# Nanobody design against the SurA N-terminal domain-containing protein of Staphylococcus aureus

The nanobody covers a mostly helical surface of this Staphylococcus aureus SurA N-terminal domain-containing protein, where aliphatic and aromatic side chains lie among asparagines and glutamines. All structures here are computed, and each outcome reflects a predicted interface rather than a measured affinity.

Target sequence: GAQGSRLPSPDELRRQVLDALIDEKVQLSYARNMGMNVGDAELDSAIENIAAQNQLSLAELRQRMAVDGLDYDRYRTSLREQILVQRLRE

Starting nanobody: QVQLVESGGGLVQAGGSLRLSCVVSGSIVVGYIMGWYRQAPGKQRELVAAITSGGSTNYVDSVKGRFTISKDNAKKTVYLQMNSLKPEDTADYFCNLRPEEIKFLQVWGQGTQVTVSS

Folding the sequences together gives this model.
Amino acid sequence: GAQGSRLPSPDELRRQVLDALIDEKVQLSYARNMGMNVGDAELDSAIENIAAQNQLSLAELRQRMAVDGLDYDRYRTSLREQILVQRLRE
Amino acid sequence: QVQLVESGGGLVQAGGSLRLSCVVSGSIVVGYIMGWYRQAPGKQRELVAAITSGGSTNYVDSVKGRFTISKDNAKKTVYLQMNSLKPEDTADYFCNLRPEEIKFLQVWGQGTQVTVSS
């Protein structure tokens, strides 16, 4: 394969370490150890905004998800984790 | 309030190219499937291309090899590069955003017209 020869800057080195973390669980653990977090208010507001575009309150969304067999708390946890990983990569 | 604003449509000759952009405001884009749909006169709206939060892409067969969907999470923008355009690609093109886990939650843009002349 091709080889690079230049020395990475500190920012480039950080990105290379993050890219080498293939397992999402490892990336989440790294983010948490760095003190990164997603607040409950921020997370709930993001969900409320898209629910409102579909003319649903948060309570109505939770009810509708339950009818379809979807777990709101699992969705919320999944979304929080996705936001953390995205923020780590930035 | 979540808004999707499409741009980049227009009139182009067959064989030409266009790049559509869709900018999302009022929401995060992480955790969402973003996509492009199109609707020709007298036809139902159909999926053209979609990209998951993780970057996996999907295309309708008629555009494979000609269209490429991509995104820029920092700019909250999804793109559709359309190459080798054909008259049958003529349609209104709409941006769509939905959570991966919740199919009944969707947000639509107003659309941008693409016209491909022979």

Numbering runs sequentially along each chain, with no antibody scheme. At the start, the binder's CDR1 lies against target A46, I50, Q82, I83 and Q86, while CDR3 spreads from I50 and N54 across L61 and M65 to Y75. Each step mutates the running best and is compared with it.

## Step 1: V107→T

With V107→T, predicted binding deteriorates versus the starting design. Binder V107 in CDR3 rests against target I50 and Q53, whereas the threonine variant cannot be docked reliably. Threonine has nearly valine's shape but replaces a methyl with a hydroxyl, which probably suits this nonpolar contact less well. V107 stays.

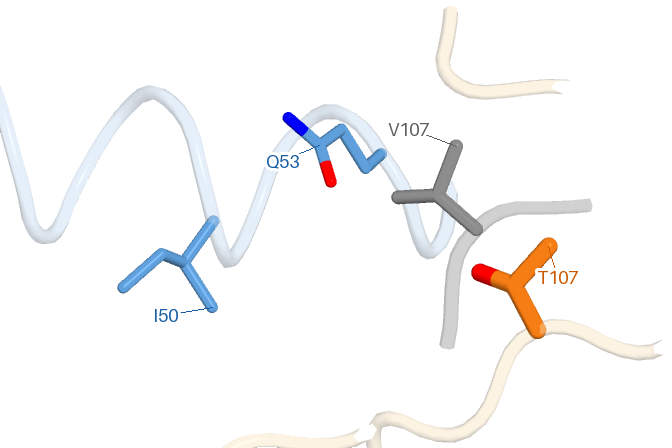
V107→T beside target I50 and Q53, with the old side chain in gray, the new one in orange and target residues in blue. Each close-up shows one of several predicted models, with close polar atoms joined by dashes; the text goes by what most predictions agree on, which may be fewer bonds.

## Step 2: I102→V

The I102→V variant's predicted affinity rises above the running best. Both side chains at this CDR3 position lie against target M65 and Y75, so the contacts alone do not explain the gain. Valine keeps the branched, nonpolar shape with one carbon fewer and may fit more comfortably. The variant becomes the running best.

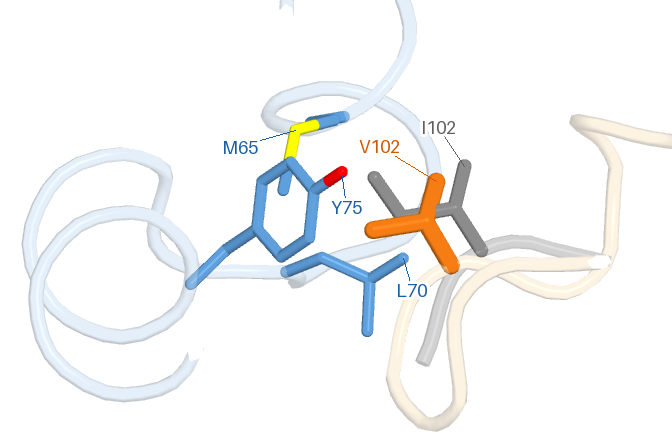
I102→V with target M65, L70 and Y75.

## Step 3: Q106→A

Q106→A is worth a look, because it impairs modelled binding. This CDR3 residue hydrogen-bonds to target N54 through its backbone, and alanine keeps that bond. Binder L105 gains a backbone bond to N54 too, while binder Q1 loses its contact with target Q53. These changes give no clear cause, though the glutamine may help shape the loop. Q106 is retained.

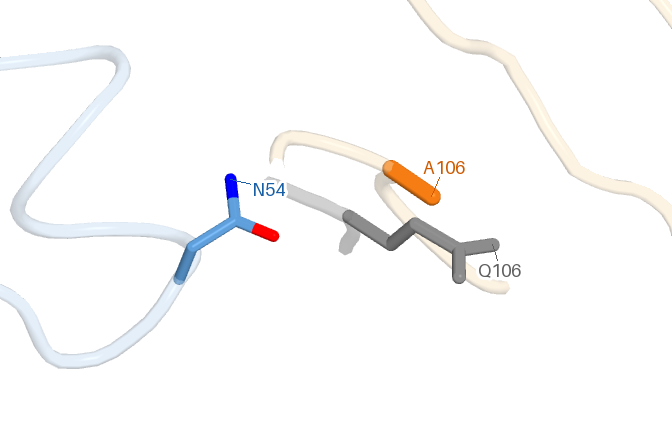
Q106→A next to target N54.

## Step 4: S27→T, P99→M, V102→F and V107→S

Per the model, S27→T, P99→M, V102→F and V107→S together greatly impair recognition of the target. Beforehand, binder S27 in CDR1 has no stable contact, while in CDR3, P99 meets target I50 and Y75, V102 meets M65 and Y75, and V107 meets Q53. Afterwards the binder has no dependable placement. Phenylalanine may crowd its site and serine gives up nonpolar surface, but no single mutation can be blamed. None is kept.

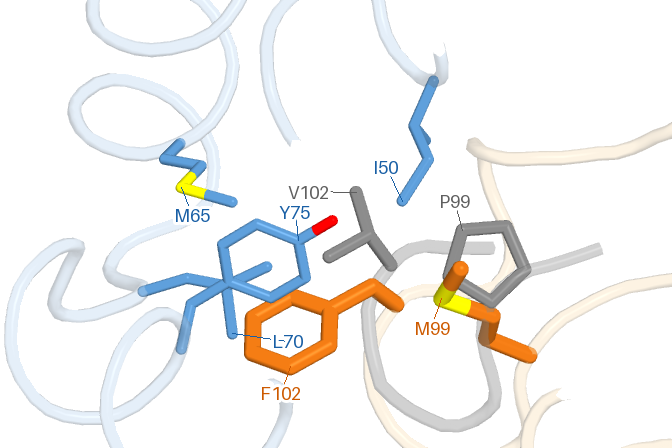
V102→F and P99→M with target I50, M65, L70 and Y75.

## Step 5: V30→P, N58→K, P99→W and L105→I

Here's what V30→P, N58→K, P99→W and L105→I do to this binder: they raise its predicted affinity. In CDR1, P30 keeps valine's contacts with target I83 and Q86 and adds Q82. In CDR3, the broad ring of W99 lies against I50 and Q53, where proline met I50 and Y75. I105 keeps leucine's partners, I50, N54 and L61. Position 58 in CDR2 has no lasting contact as either residue.

The binder also shifts on the target, bringing its V29 against A46 and N49 and its framework V2 against Q53. Better packing along this helix is a plausible explanation, but the credit belongs to the set as a whole. All four mutations are carried forward.

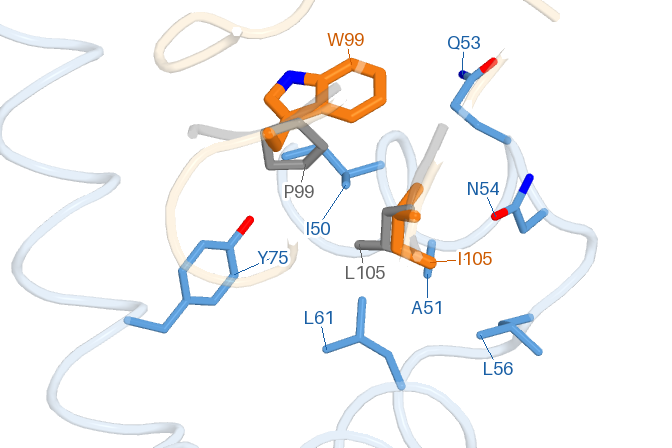
L105→I and P99→W with target residues including I50, Q53, N54, L61 and Y75.

## Step 6: I28→V

With I28→V, predicted binding holds steady versus the running best. Binder I28 in CDR1 has no consistent target contact in the current pose, and valine only grazes Q86, so trimming the side chain probably costs little. Binder I105 loses touch with target L61 without evident penalty. The running best keeps I28.

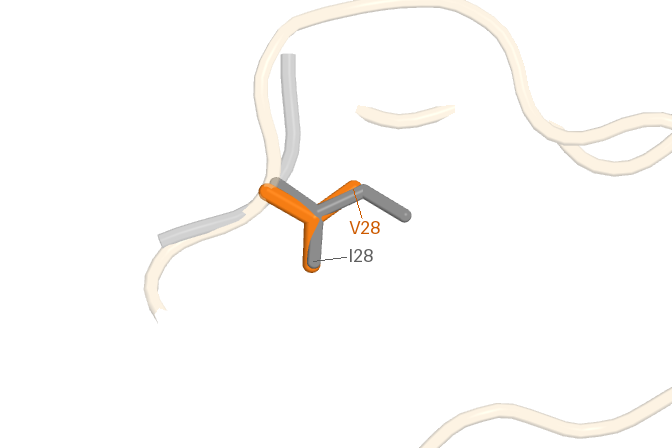
I28→V, with no target residue close enough to be drawn.

## Step 7: I105→N

The I105→N variant's predicted affinity sinks far below the running best. Binder I105 sits against target I50, N54 and L61, and with asparagine no credible complex emerges. Leucine and isoleucine both occupy this site, which suggests that it needs hydrocarbon. An amide would have to shed water there with few chances to replace the lost hydrogen bonds. I105 stays.

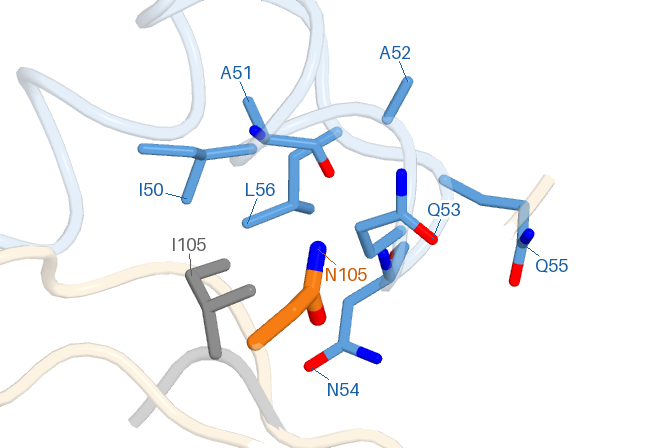
I105→N laid onto the earlier design's pose, near target I50, Q53, N54 and L56.

## Step 8: V102→L

V102→L turns out to weaken modelled binding. Leucine keeps valine's contacts with target M65 and Y75 and also reaches L61, so touching more of the target is no guarantee of improvement. Since valine outperforms both isoleucine and leucine, the likely reading is that this site prefers a compact side chain. V102 is retained.

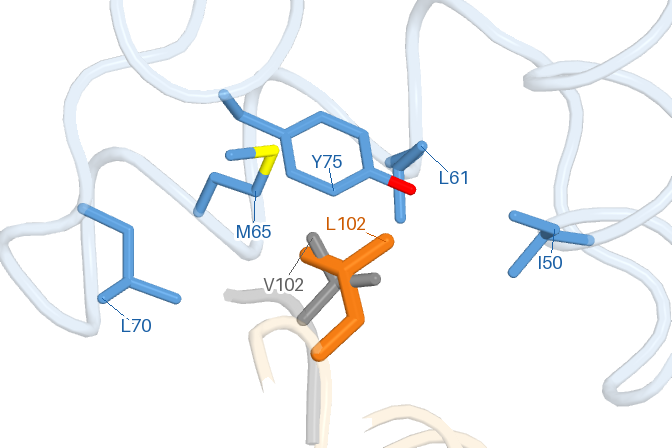
V102→L among target I50, L61, M65, L70 and Y75.

## Step 9: V29→L, P30→I, W99→P and I105→L

Per the model, V29→L, P30→I, W99→P and I105→L together severely impair recognition. Binder V29 nestles against target A46, N49, I50 and L79, but L29 holds none of these contacts. I30 only brushes Q82, where proline met Q82, I83 and Q86. P99 touches Y75 in place of tryptophan's I50 and Q53, while L105 keeps isoleucine's partners.

The pose moves, with binder I28 reaching target I83 and binder V2 losing its packing against Q53. Poorer seating of CDR1 and the loss of the tryptophan could both contribute, and this step cannot separate them. The set is discarded.

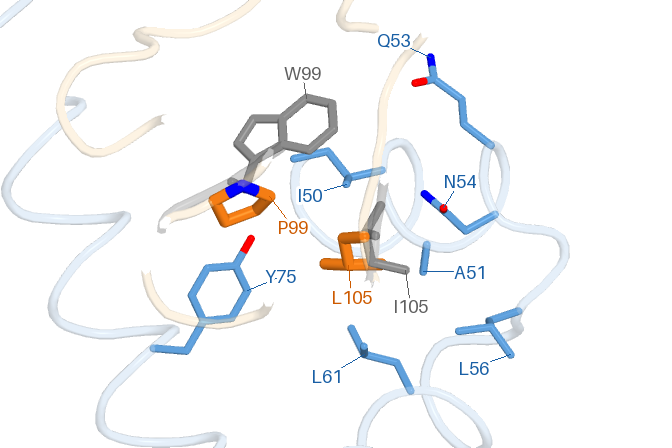
I105→L and W99→P with target residues including I50, Q53, N54, L61 and Y75.

## Step 10: P30→N

Here's what P30→N does: it sharply lowers predicted affinity. Binder P30 presses against target Q82, I83 and Q86, while the asparagine variant finds no well-defined position. Although asparagine could in principle pair with the glutamines, it lacks proline's nonpolar ring and backbone restraint, either of which may matter here. P30 stays.

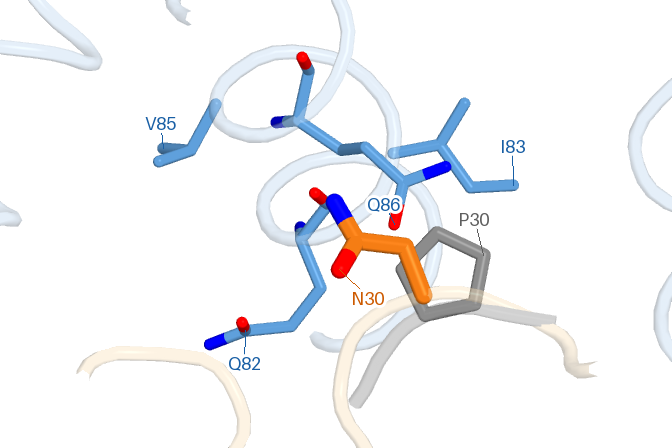
P30→N laid onto the earlier design's pose, beside target Q82, I83, V85 and Q86.

## Step 11: F104→L

With F104→L, predicted binding deteriorates drastically. The ring of binder F104 in CDR3 lies against target L61, R64 and M65, and the leucine variant cannot be placed with confidence. Being hydrophobic is apparently not enough. A broad, flat ring probably fills the space between the leucine, the methionine and the arginine's long side chain better. F104 is kept.

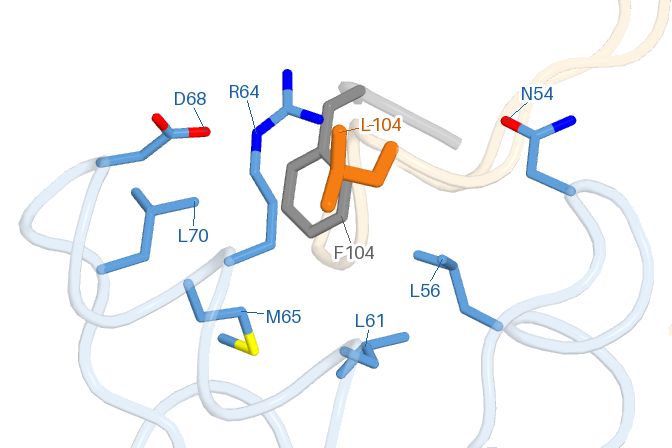
F104→L laid onto the earlier design's pose, among target residues including L61, R64, M65 and L70.

## Step 12: E100→I

The E100→I variant's predicted affinity stays about level with the running best. Neither side chain at this CDR3 position makes lasting contact with the target, which probably explains why swapping a charge for hydrocarbon matters so little. E100 remains.

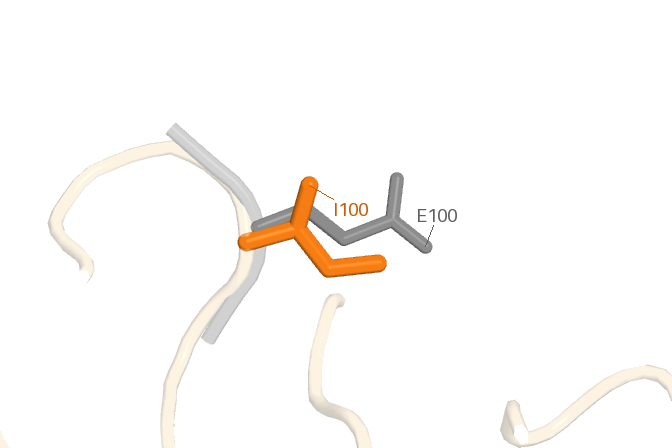
E100→I with the old binder laid onto the new pose and no target residue close enough to be drawn.

## Step 13: P30→S

P30→S proves to impair modelled binding heavily. Proline's fit against target Q82, I83 and Q86 gives way to an uncertain pose. Serine is small, so crowding is an unlikely cause. Taken with asparagine, it suggests that a more flexible, polar residue suits this site poorly. P30 again stays.

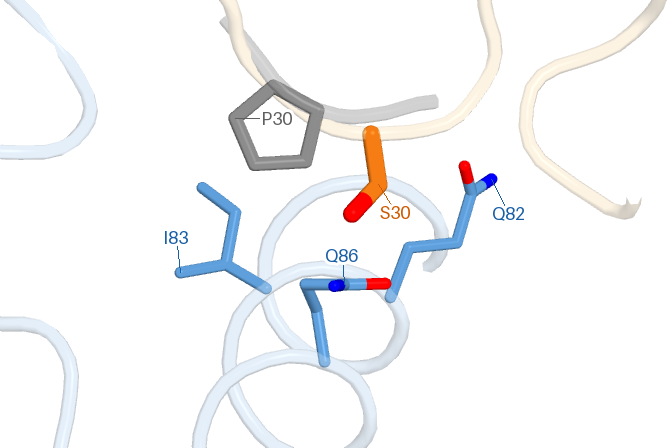
P30→S with target Q82, I83 and Q86.

## Step 14: K103→P

Per the model, K103→P enhances recognition of the target. Binder K103 in CDR3 has no stable contact, and proline just skims target L70. Nearby, binder I105 gains Q53 and loses L61. So little new contact hardly explains the improvement, but proline may stiffen the loop between V102 and F104 in a shape that suits the target. This variant becomes the running best.

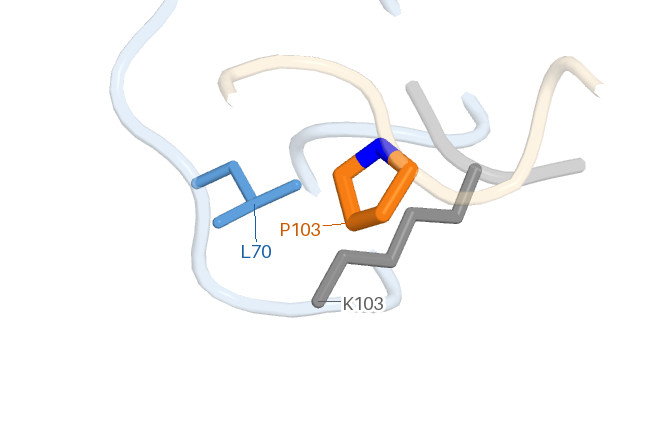
K103→P near target L70.

## Step 15: E101→K

Here's what E101→K does to this binder: it lowers predicted affinity. Binder E101 in CDR3 leans on target Y75 and hydrogen-bonds to S78. Lysine keeps the Y75 contact but loses that bond, and the backbone bond from binder G31 to target Q82 disappears too. Glutamate's carboxylate can accept a hydrogen bond from serine as lysine's ammonium cannot, and a positive charge may also be unwelcome near target R74. E101 is retained.

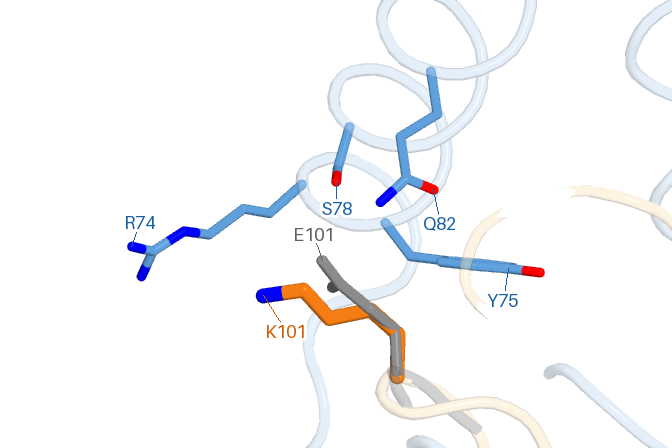
E101→K with target R74, Y75, S78 and Q82.

## Step 16: P30→S, G31→L, P103→R and Q106→R

With P30→S, G31→L, P103→R and Q106→R, predicted binding falls far below the running best. No reliable pose remains to show binder P30's packing against target Q82, I83 and Q86, P103's light touch on L70, or the backbone bonds from G31 to Q82 and Q106 to N54. P30→S is very damaging alone in step 13 and could account for this result, so little can be said about the other mutations. None is kept.

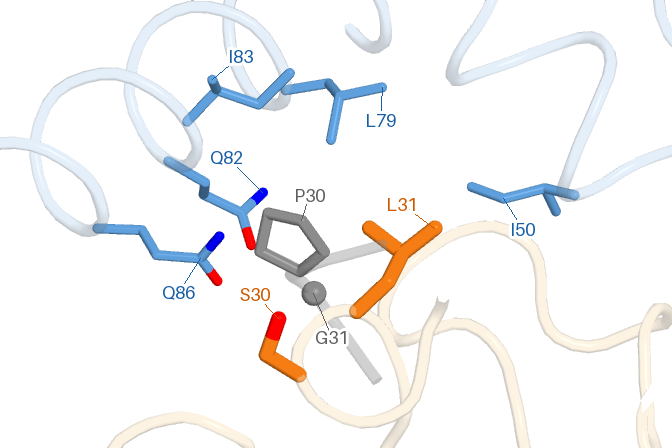
P30→S and G31→L laid onto the earlier design's pose, with target I50, L79, Q82, I83 and Q86.

## The resulting design

The overall best is the step 14 variant, carrying V30→P, N58→K, P99→W, I102→V, K103→P and L105→I. It is predicted to bind far better than the starting nanobody, with moderate confidence in the modelled interface.

Final nanobody: QVQLVESGGGLVQAGGSLRLSCVVSGSIVPGYIMGWYRQAPGKQRELVAAITSGGSTKYVDSVKGRFTISKDNAKKTVYLQMNSLKPEDTADYFCNLRWEEVPFIQVWGQGTQVTVSS

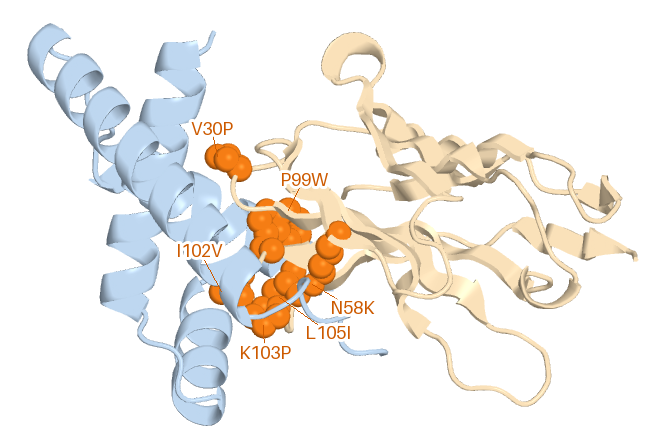
The whole final complex, with the target in pale blue, the binder in pale orange and side chains that differ from the start as orange spheres.

## What this target wants from a binder

The predictions favor closely fitted nonpolar side chains in CDR3: an aromatic ring at 104 against target L61, R64, M65 and L70, a compact valine at 102 against M65 and Y75, and aliphatic residues at 105 and 107 along the I50 to N54 stretch. Proline is favored at 103, perhaps for loop shape. W99 also covers I50 and Q53, although its individual contribution is untested.

In CDR1, the best model seats V29 against target A46, N49, I50 and L79, and P30 against Q82, I83 and Q86. Hydrogen bonds run from the binder's E101 side chain to target S78, and from the backbones of V2, G31 and Q106 to Q53, Q82 and N54 respectively.

The predictions argue against polar residues at binder positions 30, 105 and 107, extra bulk at 102, leucine at 104, lysine at 101 and alanine at 106. Positions 28 and 100, which have little or no target contact in the later pose, tolerate the mutations tried but gain nothing from them.